Mutations in an antibody Fv designed against an MmcQ/YjbR family DNA-binding protein from Actinomycetota

Target sequence: MNEELLAELRRLPDVEVERSQWTGEPAIWIDGREIVHAHGDWVEIRLTGKLINRLDDERALRRARASDWVMVDKAEHAFVLELTRQALEANRRTD

Starting Fv, numbered sequentially along each chain: VH: QVQLQQSGAELVRPGTSVKVSCKASGYTFTRGNIEWIKQRPGQGLEWIGVILPALGETNYNEKFRVKATLTADKSSSTAYMQLSSLTSDDSAVYFCARYNFRYWGQGTLVTVSA VL: DIVMTQAAPSVPVTPGESVSISCRSSKSFDDDDGVNQPFWFLQRPGQSPQVLIYRVSNRDSGVPDRFSGSGSGTAFTLRISRVEAEDVGVYYCMQIYGDDKTFGSGTRLEIK

Predicted starting complex, target first:
């Protein structure tokens, strides 16, 4: 993801910026879980299968198989931020 | 403005293959998946599978995993479905669809006749 | 395998009356809102299917408000108030479960 988007994501509450376990590039983490990383022209965001099945926005691209991750064009900064807020709630540990 | 334009009717012999096309316009082809659906004459709808053109990923209804092959050509914004080893059970109208089945192609009639 | 059952293969109706079309899933999805919430389609004669209702009760753009959906668990209903001639066709429910999409058998609406 570009530096502008990363800077916006870094300002979200309780996020940690650490290297992705898949790409080695900066990624967004919550409570030891990686929730956002870049993949080519895409940003992948870890939600849940249930949340993804309820999304009604063509900017959210589903994988062909059931997945916790959704793909968004990296240029869609506001939408990436919105979905990342949902990802924080879905992946936050309370125990 | 979103359109899915399918190729024309096919009359083919048993044991051959056929390839149906679905040309997309009015949106960025790589920002959506393409579903394929079968409807036999006078019968209901069956989901065949989905392709994600951005990655070339596919997923099939197990019933169609051997019968159908889904591909996409990004340069022409066209999805394809190939049906192999045709039998009379394959005679149907085949649809492509996208965006949670909100946009449908017009259908392609495939008739398998000896 | 998941089966979506539409018990009535056809329903005759007099123009201006109301009708309900039922759909039942063979499996109860013990979920939040997303997985147990079917779509409804109308296929008019000679046409491609069109979505009417998504996720149980949400009308798609341009669908008249005389179409409404309801239900939960395994049982879902499409209600059509003041049926008109343009409502003739076959109605299908459909549900997404995991990787699979499953359509109901269809209910033909016939006007007399």
């Amino acid at each position: 993801m570009n530096e502008e988007l990363l800077a916006e994501l870094r300002r979200l509450p309780d996020v940690e910026v650490e290297r992705s376990q898949w790409t080695g590039e900066p990624a967004i983490w919550i409570d030891g879980r990686e929730i956002v990383h870049a993949h080519g022209d895409w940003v992948e965001i870890r939600l849940t299968g249930k949340l993804i099945n309820r999304l009604d926005d063509e900017r959210a691209l589903r994988r062909a198989r059931a997945s916790d991750w959704v793909m968004v064009d990296k240029a869609e900064h506001a939408f990436v931020l919105e979905l990342t807020r949902q990802a924080l709630e879905a992946n936050r540990r309370t125990d | 403005q979103v359109q899915l334009q399918q190729s024309g009717a096919e009359l083919v012999r048993p044991g051959t293959s056929v390839k149906v096309s679905c040309k997309a316009s009015g949106y960025t082809f790589t920002r959506g998946n393409i579903e394929w659906i079968k409807q036999r004459p006078g019968q209901g709808l069956e989901w065949i599978g989905v392709i994600l053109p951005a990655l070339g990923e596919t997923n099939y209804n197990e019933k169609f995993r051997v019968k159908a092959t889904l591909t996409a050509d990004k340069s022409s914004s066209t999805a394809y479905m190939q049906l192999s080893s045709l039998t009379s059970d394959d005679s149907a109208v085949y649809f492509c669809a996208r965006y949670n089945f909100r946009y449908w192609g017009q259908g392609t009639l495939v008739t398998v006749s000896a | 395998d998941i089966v979506m059952t539409q018990a009535a293969p056809s329903v005759p109706v007099t123009p201006g009356e109301s009708v309900s079309i039922s759909c039942r899933s063979s499996k109860s999805f013990d979920d939040d809102d997303g997985v147990n919430q079917p779509f409804w389609f109308l296929q008019r004669p000679g046409q491609s299917p069109q979505v009417l209702i998504y996720r149980v009760s949400n009308r798609d753009s341009g669908v008249p408000d005389r179409f409404s959906g309801s239900g939960s668990g395994t049982a879902f209903t499409l209600r059509i108030s003041r049926v008109e001639a343009e409502d003739v066709g076959v109605y299908y429910c459909m549900q997404i479960y995991g990787d699979d999409k499953t359509f109901g058998s269809g209910t033909r609406l016939e006007i007399k």

All structures and effects described here were computed, and none has been confirmed by experiment.

VH Y99->G + VL G34->I left the modelled interaction about as strong as before. In CDR-H3, glycine gave up the tyrosine's packing against target E58, while the CDR-L1 isoleucine made no lasting contact where glycine had grazed target R54. VH R102 gained a salt bridge to E58 and VL Y54 met target D56, which may have offset the loss. The starting design remained the parent sequence.

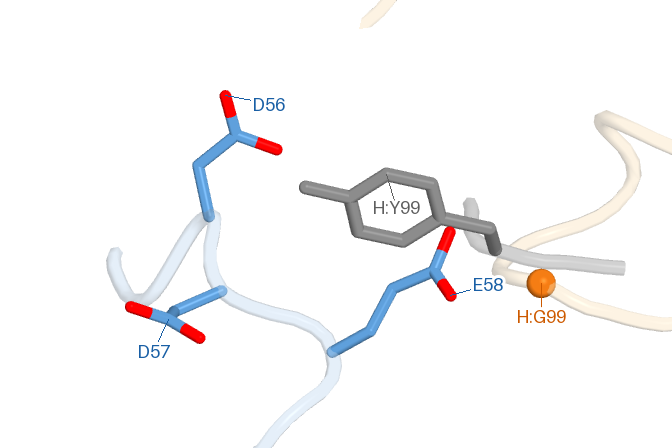
VH Y99->G near target D56, D57 and E58, with the old side chain in gray, the new one in orange and target residues in blue. In every panel, a dashed line is a polar contact in that particular model; only those that persist from model to model count as bonds in the text.

VH E57->W + VL D32->Y made the modelled interaction far weaker and was discarded. VH E57, in CDR-H2, had formed a salt bridge with target R63 and a hydrogen bond to the target A64 backbone, whereas VL D32, in CDR-L1, had only brushed target K50. The variant could not be placed reliably on the target. Removing acids beside basic residues was a plausible cause, although the two mutations were not separated.

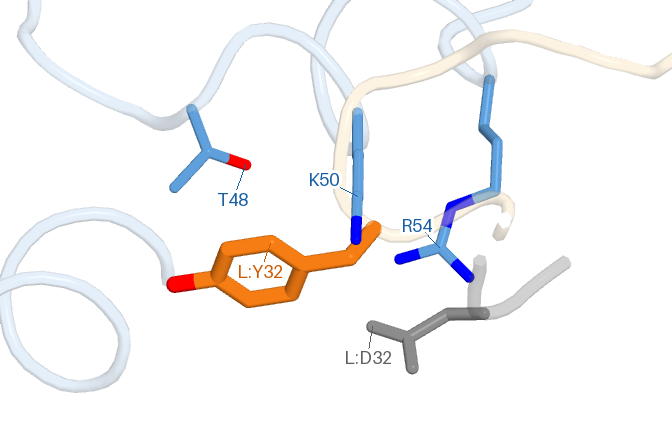
VL D32->Y near target T48, K50 and R54, with the variant superimposed on the parent's pose.

With VH Y99->L + VL D32->A, the modelled interaction weakened, and the parent sequence stood. Leucine still lay against target E58, alanine lost the light contact with target K50, and VH L55 newly reached target H39. These small changes did not clearly explain the result, though losing an acid near the lysine may have contributed.

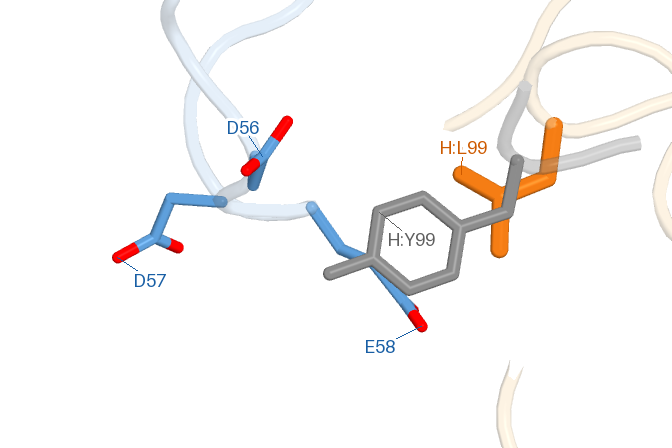
VH Y99->L beside target D56, D57 and E58.

VH G32->F also weakened the modelled interaction and was not kept. This CDR-H1 glycine had scarcely met target L61, and the phenylalanine instead rested against target E58. VH Y99 left E58 to pack and hydrogen-bond with target R62, and VH R31 lost its packing with target D73. The ring thus seemed to gain its contact at its neighbours' expense.

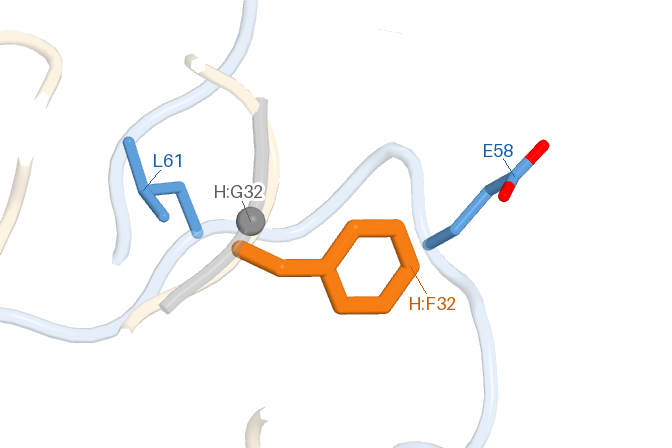
VH G32->F with target E58 and L61.

A far weaker modelled interaction followed VH E57->Y + VL D99->Q, which was rejected. The replaced glutamate had held target R63 and A64, and the CDR-L3 aspartate had lain against target R65 and A66, hydrogen-bonding to the A66 backbone. No dependable binding arrangement emerged. Both variants with an aromatic at VH 57 had now fared this way, suggesting that this basic loop favored the acid, but each carried a second mutation.

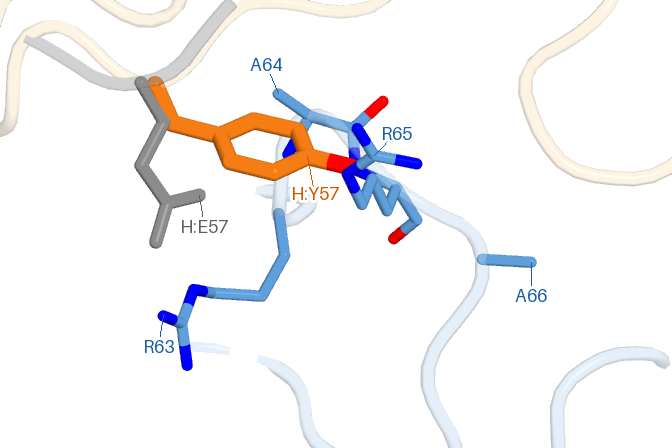
VH E57->Y near target R63, A64, R65 and A66, with the variant superimposed on the parent's pose.

VH R31->F gave a weaker modelled interaction and was dropped. The CDR-H1 arginine had packed against target W42 and D73, forming a salt bridge with the latter, and phenylalanine kept only the W42 contact. VH N59 also lost its hydrogen bond to target A64, while VL R55 gained one to the target N53 backbone. A purely nonpolar ring probably left the D73 carboxylate without a suitable partner.

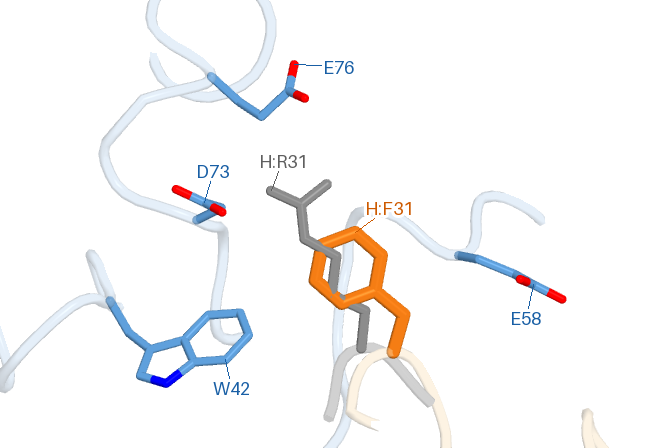
VH R31->F among target W42, E58, D73 and E76.

After VH N59->S, the modelled interaction was essentially unchanged, so the parent sequence stayed. The shorter CDR-H2 side chain still touched target A64 but lost the asparagine's hydrogen bond to that backbone and its packing with target R65. Those contacts were apparently dispensable.

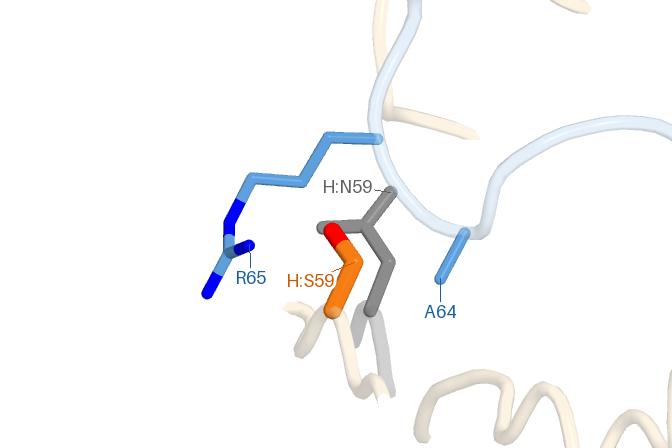
VH N59->S beside target A64 and R65.

VH N59->V + VL D99->W weakened the modelled interaction and was set aside. Valine only skimmed target A64, and tryptophan traded the aspartate's contacts with target R65 and A66 for packing against target R62 and A64. VL Y54 reached target D56, but VH V50 and VH L52 came away from target A64 and L61, respectively. The bulky indole may have pushed CDR-H2 aside, although the valine could have shared the blame.

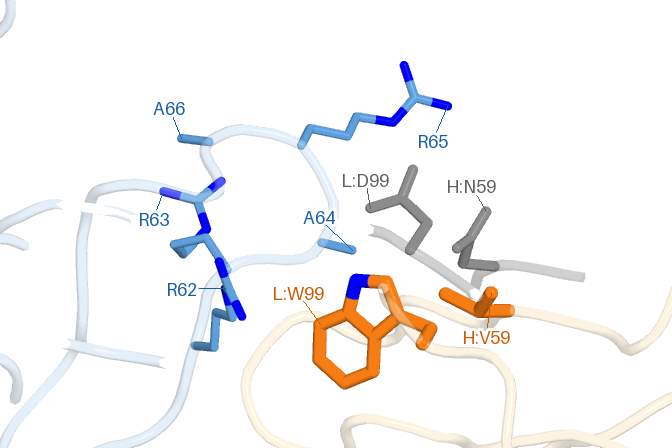
VH N59->V + VL D99->W along target R62 to A66.

VH R31->H made the modelled interaction far stronger, and this variant became the parent sequence. Histidine preserved the arginine's packing with target W42 and D73 and replaced the salt bridge with a hydrogen bond to D73. VL Y54 also came to rest on target D56. Imidazole offers both a flat face for the tryptophan and a donor for the carboxylate, which may explain why it outperformed both flexible arginine and nonpolar phenylalanine.

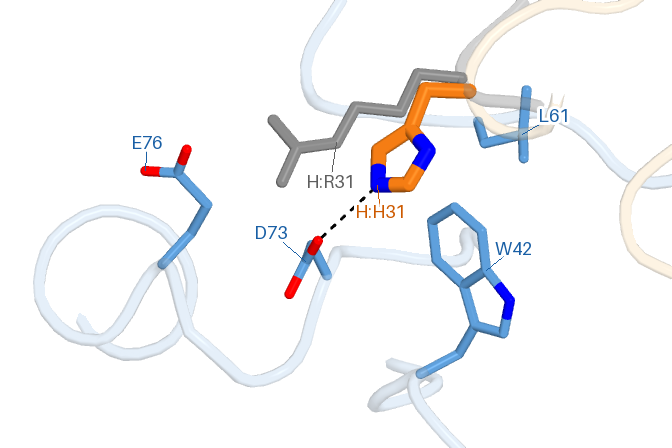
VH R31->H among target W42, L61, D73 and E76.

The modelled interaction became weaker with VH Y99->G + VH N100->W, which was not retained. In the new parent sequence, the tyrosine lay along target D56, D57 and E58 and hydrogen-bonded to the D56 backbone, whereas glycine merely grazed E58. Tryptophan packed against target N53 and R62, where asparagine had lightly touched target L55 and R62, but VH R102 lost its salt bridge to D56. Since glycine had been tolerated earlier, either the tyrosine now mattered more or the tryptophan was unfavorable.

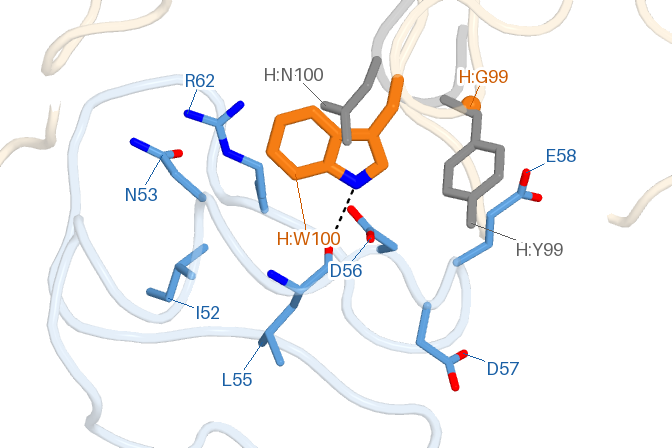
VH Y99->G + VH N100->W near target N53, D56, E58 and R62.

VH L52->N + VH N100->R strengthened the modelled interaction, and both mutations were carried into the parent sequence. In CDR-H2, asparagine exchanged the leucine's packing against target L61 and R63 for a hydrogen bond to the target R62 backbone. In CDR-H3, arginine went beyond the earlier glancing contacts to hydrogen-bond with the target N53 backbone and lie against R62. The backbone bonds presumably outweighed any repulsion between the arginines, but neither mutation was tested alone.

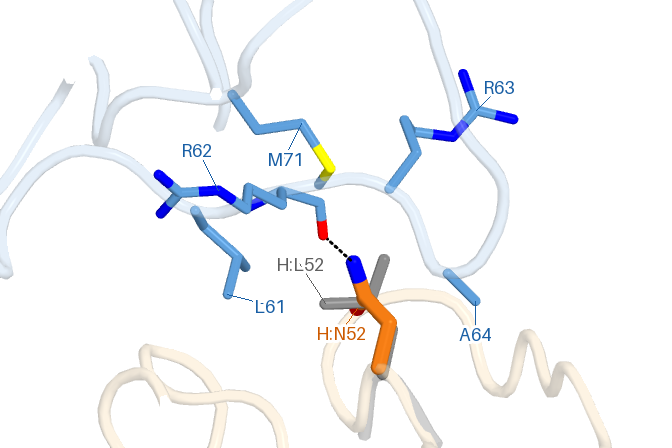
VH L52->N near target L61, R62, R63, A64 and M71.

VL V35->I had no appreciable effect on the modelled interaction and was not adopted. The CDR-L1 valine had packed against target K50, whereas isoleucine only brushed target N53. That packing seemed to contribute little.

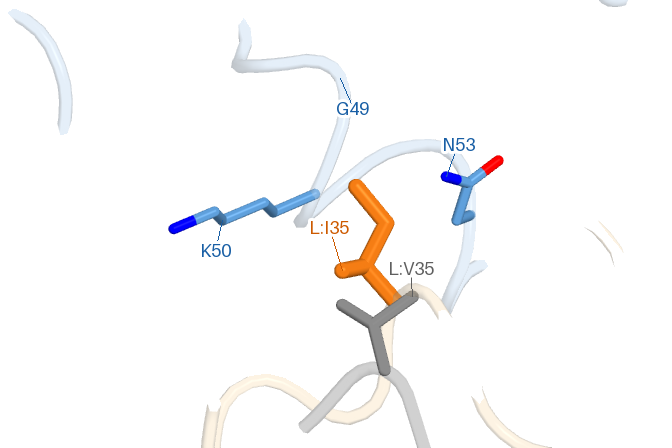
VL V35->I near target G49, K50 and N53.

VL Q37->L likewise left the modelled interaction much as it was, and the parent sequence was kept. This CDR-L1 glutamine had been at the fringe of target N53, and leucine made no persistent contact, so there was probably little to lose.

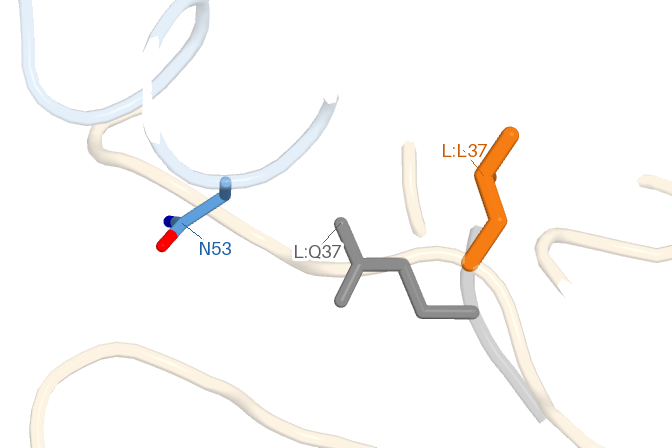
VL Q37->L near target N53.

With VH G32->H + VL V35->I, the modelled interaction held steady, and neither mutation was kept. Histidine packed against target E58 where glycine had skimmed target L61, isoleucine lay on target N53 instead of K50, and VH R100 no longer brought its charge close to target R62. A polar ring at VH 32 was thus tolerated where phenylalanine had not been, albeit in a different parent sequence.

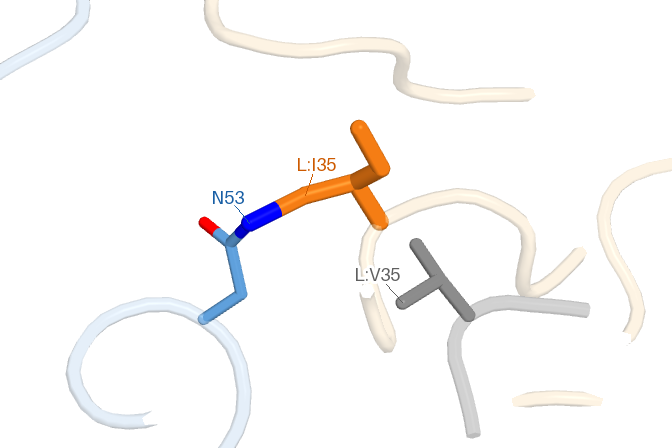
VL V35->I near target N53, with the parent superimposed on the variant's pose.

VH A54->P + VL V35->I neither strengthened nor weakened the modelled interaction noticeably, leaving the parent sequence in place. The CDR-H2 proline kept the alanine's contact with target W42 and added target L61 and M71, while isoleucine again left target K50 to graze N53. This nonpolar patch accommodated the ring without evident benefit.

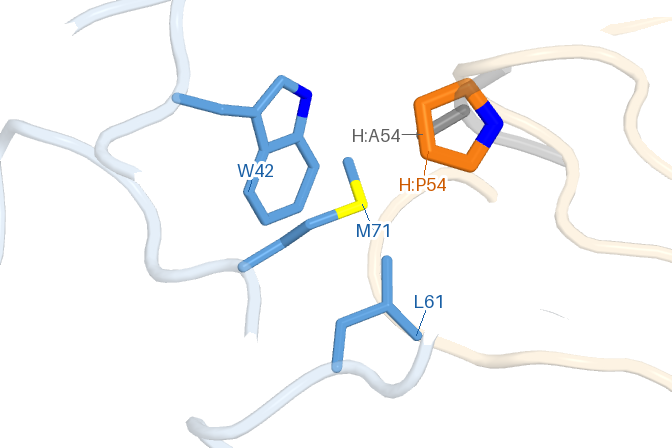
VH A54->P with target W42, L61 and M71.

The modelled interaction was about the same after VH G32->H + VL G34->P, so this variant was not pursued. Histidine again met target E58 in place of the slight L61 contact, and proline packed against target N53 where glycine had brushed target R54. Filling out these glycine positions added contact but no apparent net advantage.

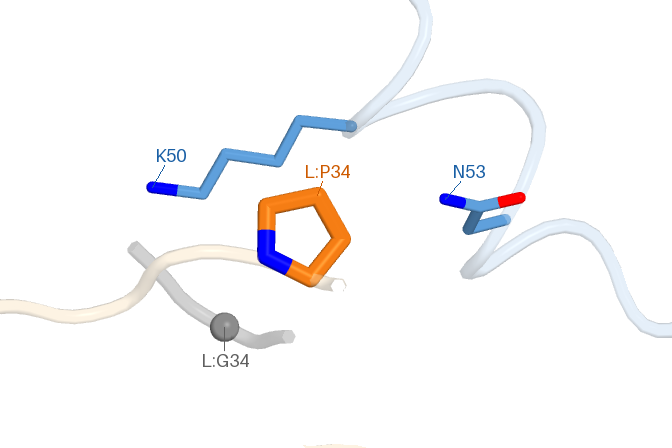
VL G34->P near target K50 and N53, with the parent superimposed on the variant's pose.

VL V35->I + VL Q37->L produced no clear change in the modelled interaction and did not replace the parent sequence. Isoleucine gave up target K50 for a faint contact with target N53, and leucine packed against N53, which glutamine had hardly reached. Extra hydrophobic surface seemed to offer little against this polar helix.

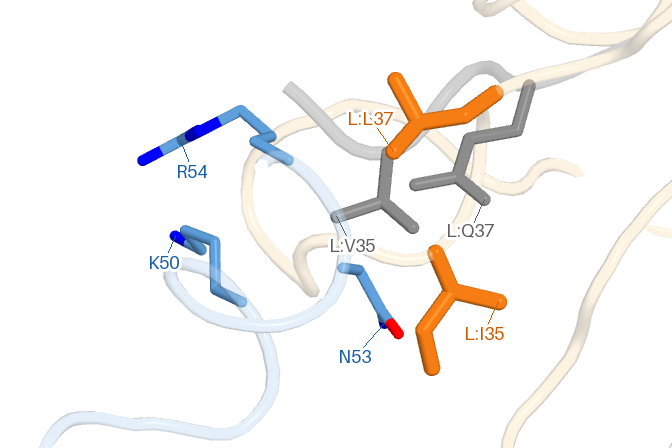
VL V35->I + VL Q37->L beside target K50, N53 and R54.

The best design overall carried VH R31->H + VH L52->N + VH N100->R and had a confidently modelled interaction far stronger than at the start.

Final Fv: VH: QVQLQQSGAELVRPGTSVKVSCKASGYTFTHGNIEWIKQRPGQGLEWIGVINPALGETNYNEKFRVKATLTADKSSSTAYMQLSSLTSDDSAVYFCARYRFRYWGQGTLVTVSA VL: DIVMTQAAPSVPVTPGESVSISCRSSKSFDDDDGVNQPFWFLQRPGQSPQVLIYRVSNRDSGVPDRFSGSGSGTAFTLRISRVEAEDVGVYYCMQIYGDDKTFGSGTRLEIK

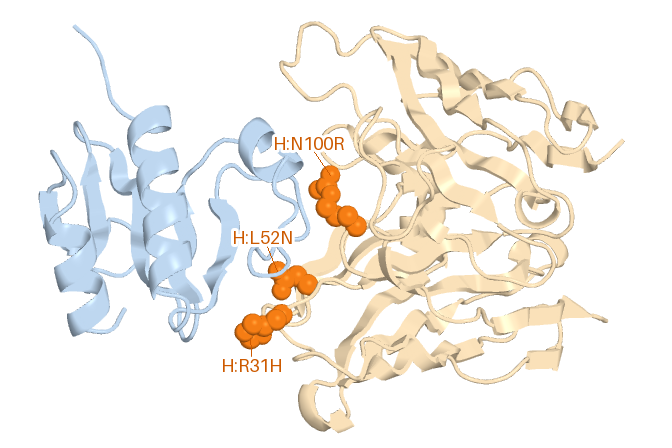
The final complex, with the target in pale blue, the Fv in pale orange and side chains that differ from the start as orange spheres.

Taken together, the predictions favored a compact polar ring at VH 31, able to pack against target W42 and hydrogen-bond to target D73, with VH A54 and VH L55 covering the neighbouring W42 and M71. They also favored the pairing of VH N52 and VH R100, whose polar side chains bonded to the backbone of target R62 and N53, respectively. Along the basic loop from target R63 to A66, the preferred designs kept the acids VH E57 and VL D99, and they kept VL D32 opposite target K50, although none of these was tested singly. The acidic stretch from target D56 to E58 was met by VH R98, VL R55 and the tyrosines VH Y99 and VL Y54.

The predictions disfavored phenylalanine at VH 31 or VH 32, and combinations that replaced the interface acids, particularly with an aromatic at VH 57. Serine at VH 59, proline at VH 54 and more hydrophobic residues at VL 34, 35 and 37 were tolerated without gain. Overall, they favored matching the target's charged groups and exposed backbone with polar partners over adding hydrophobic bulk.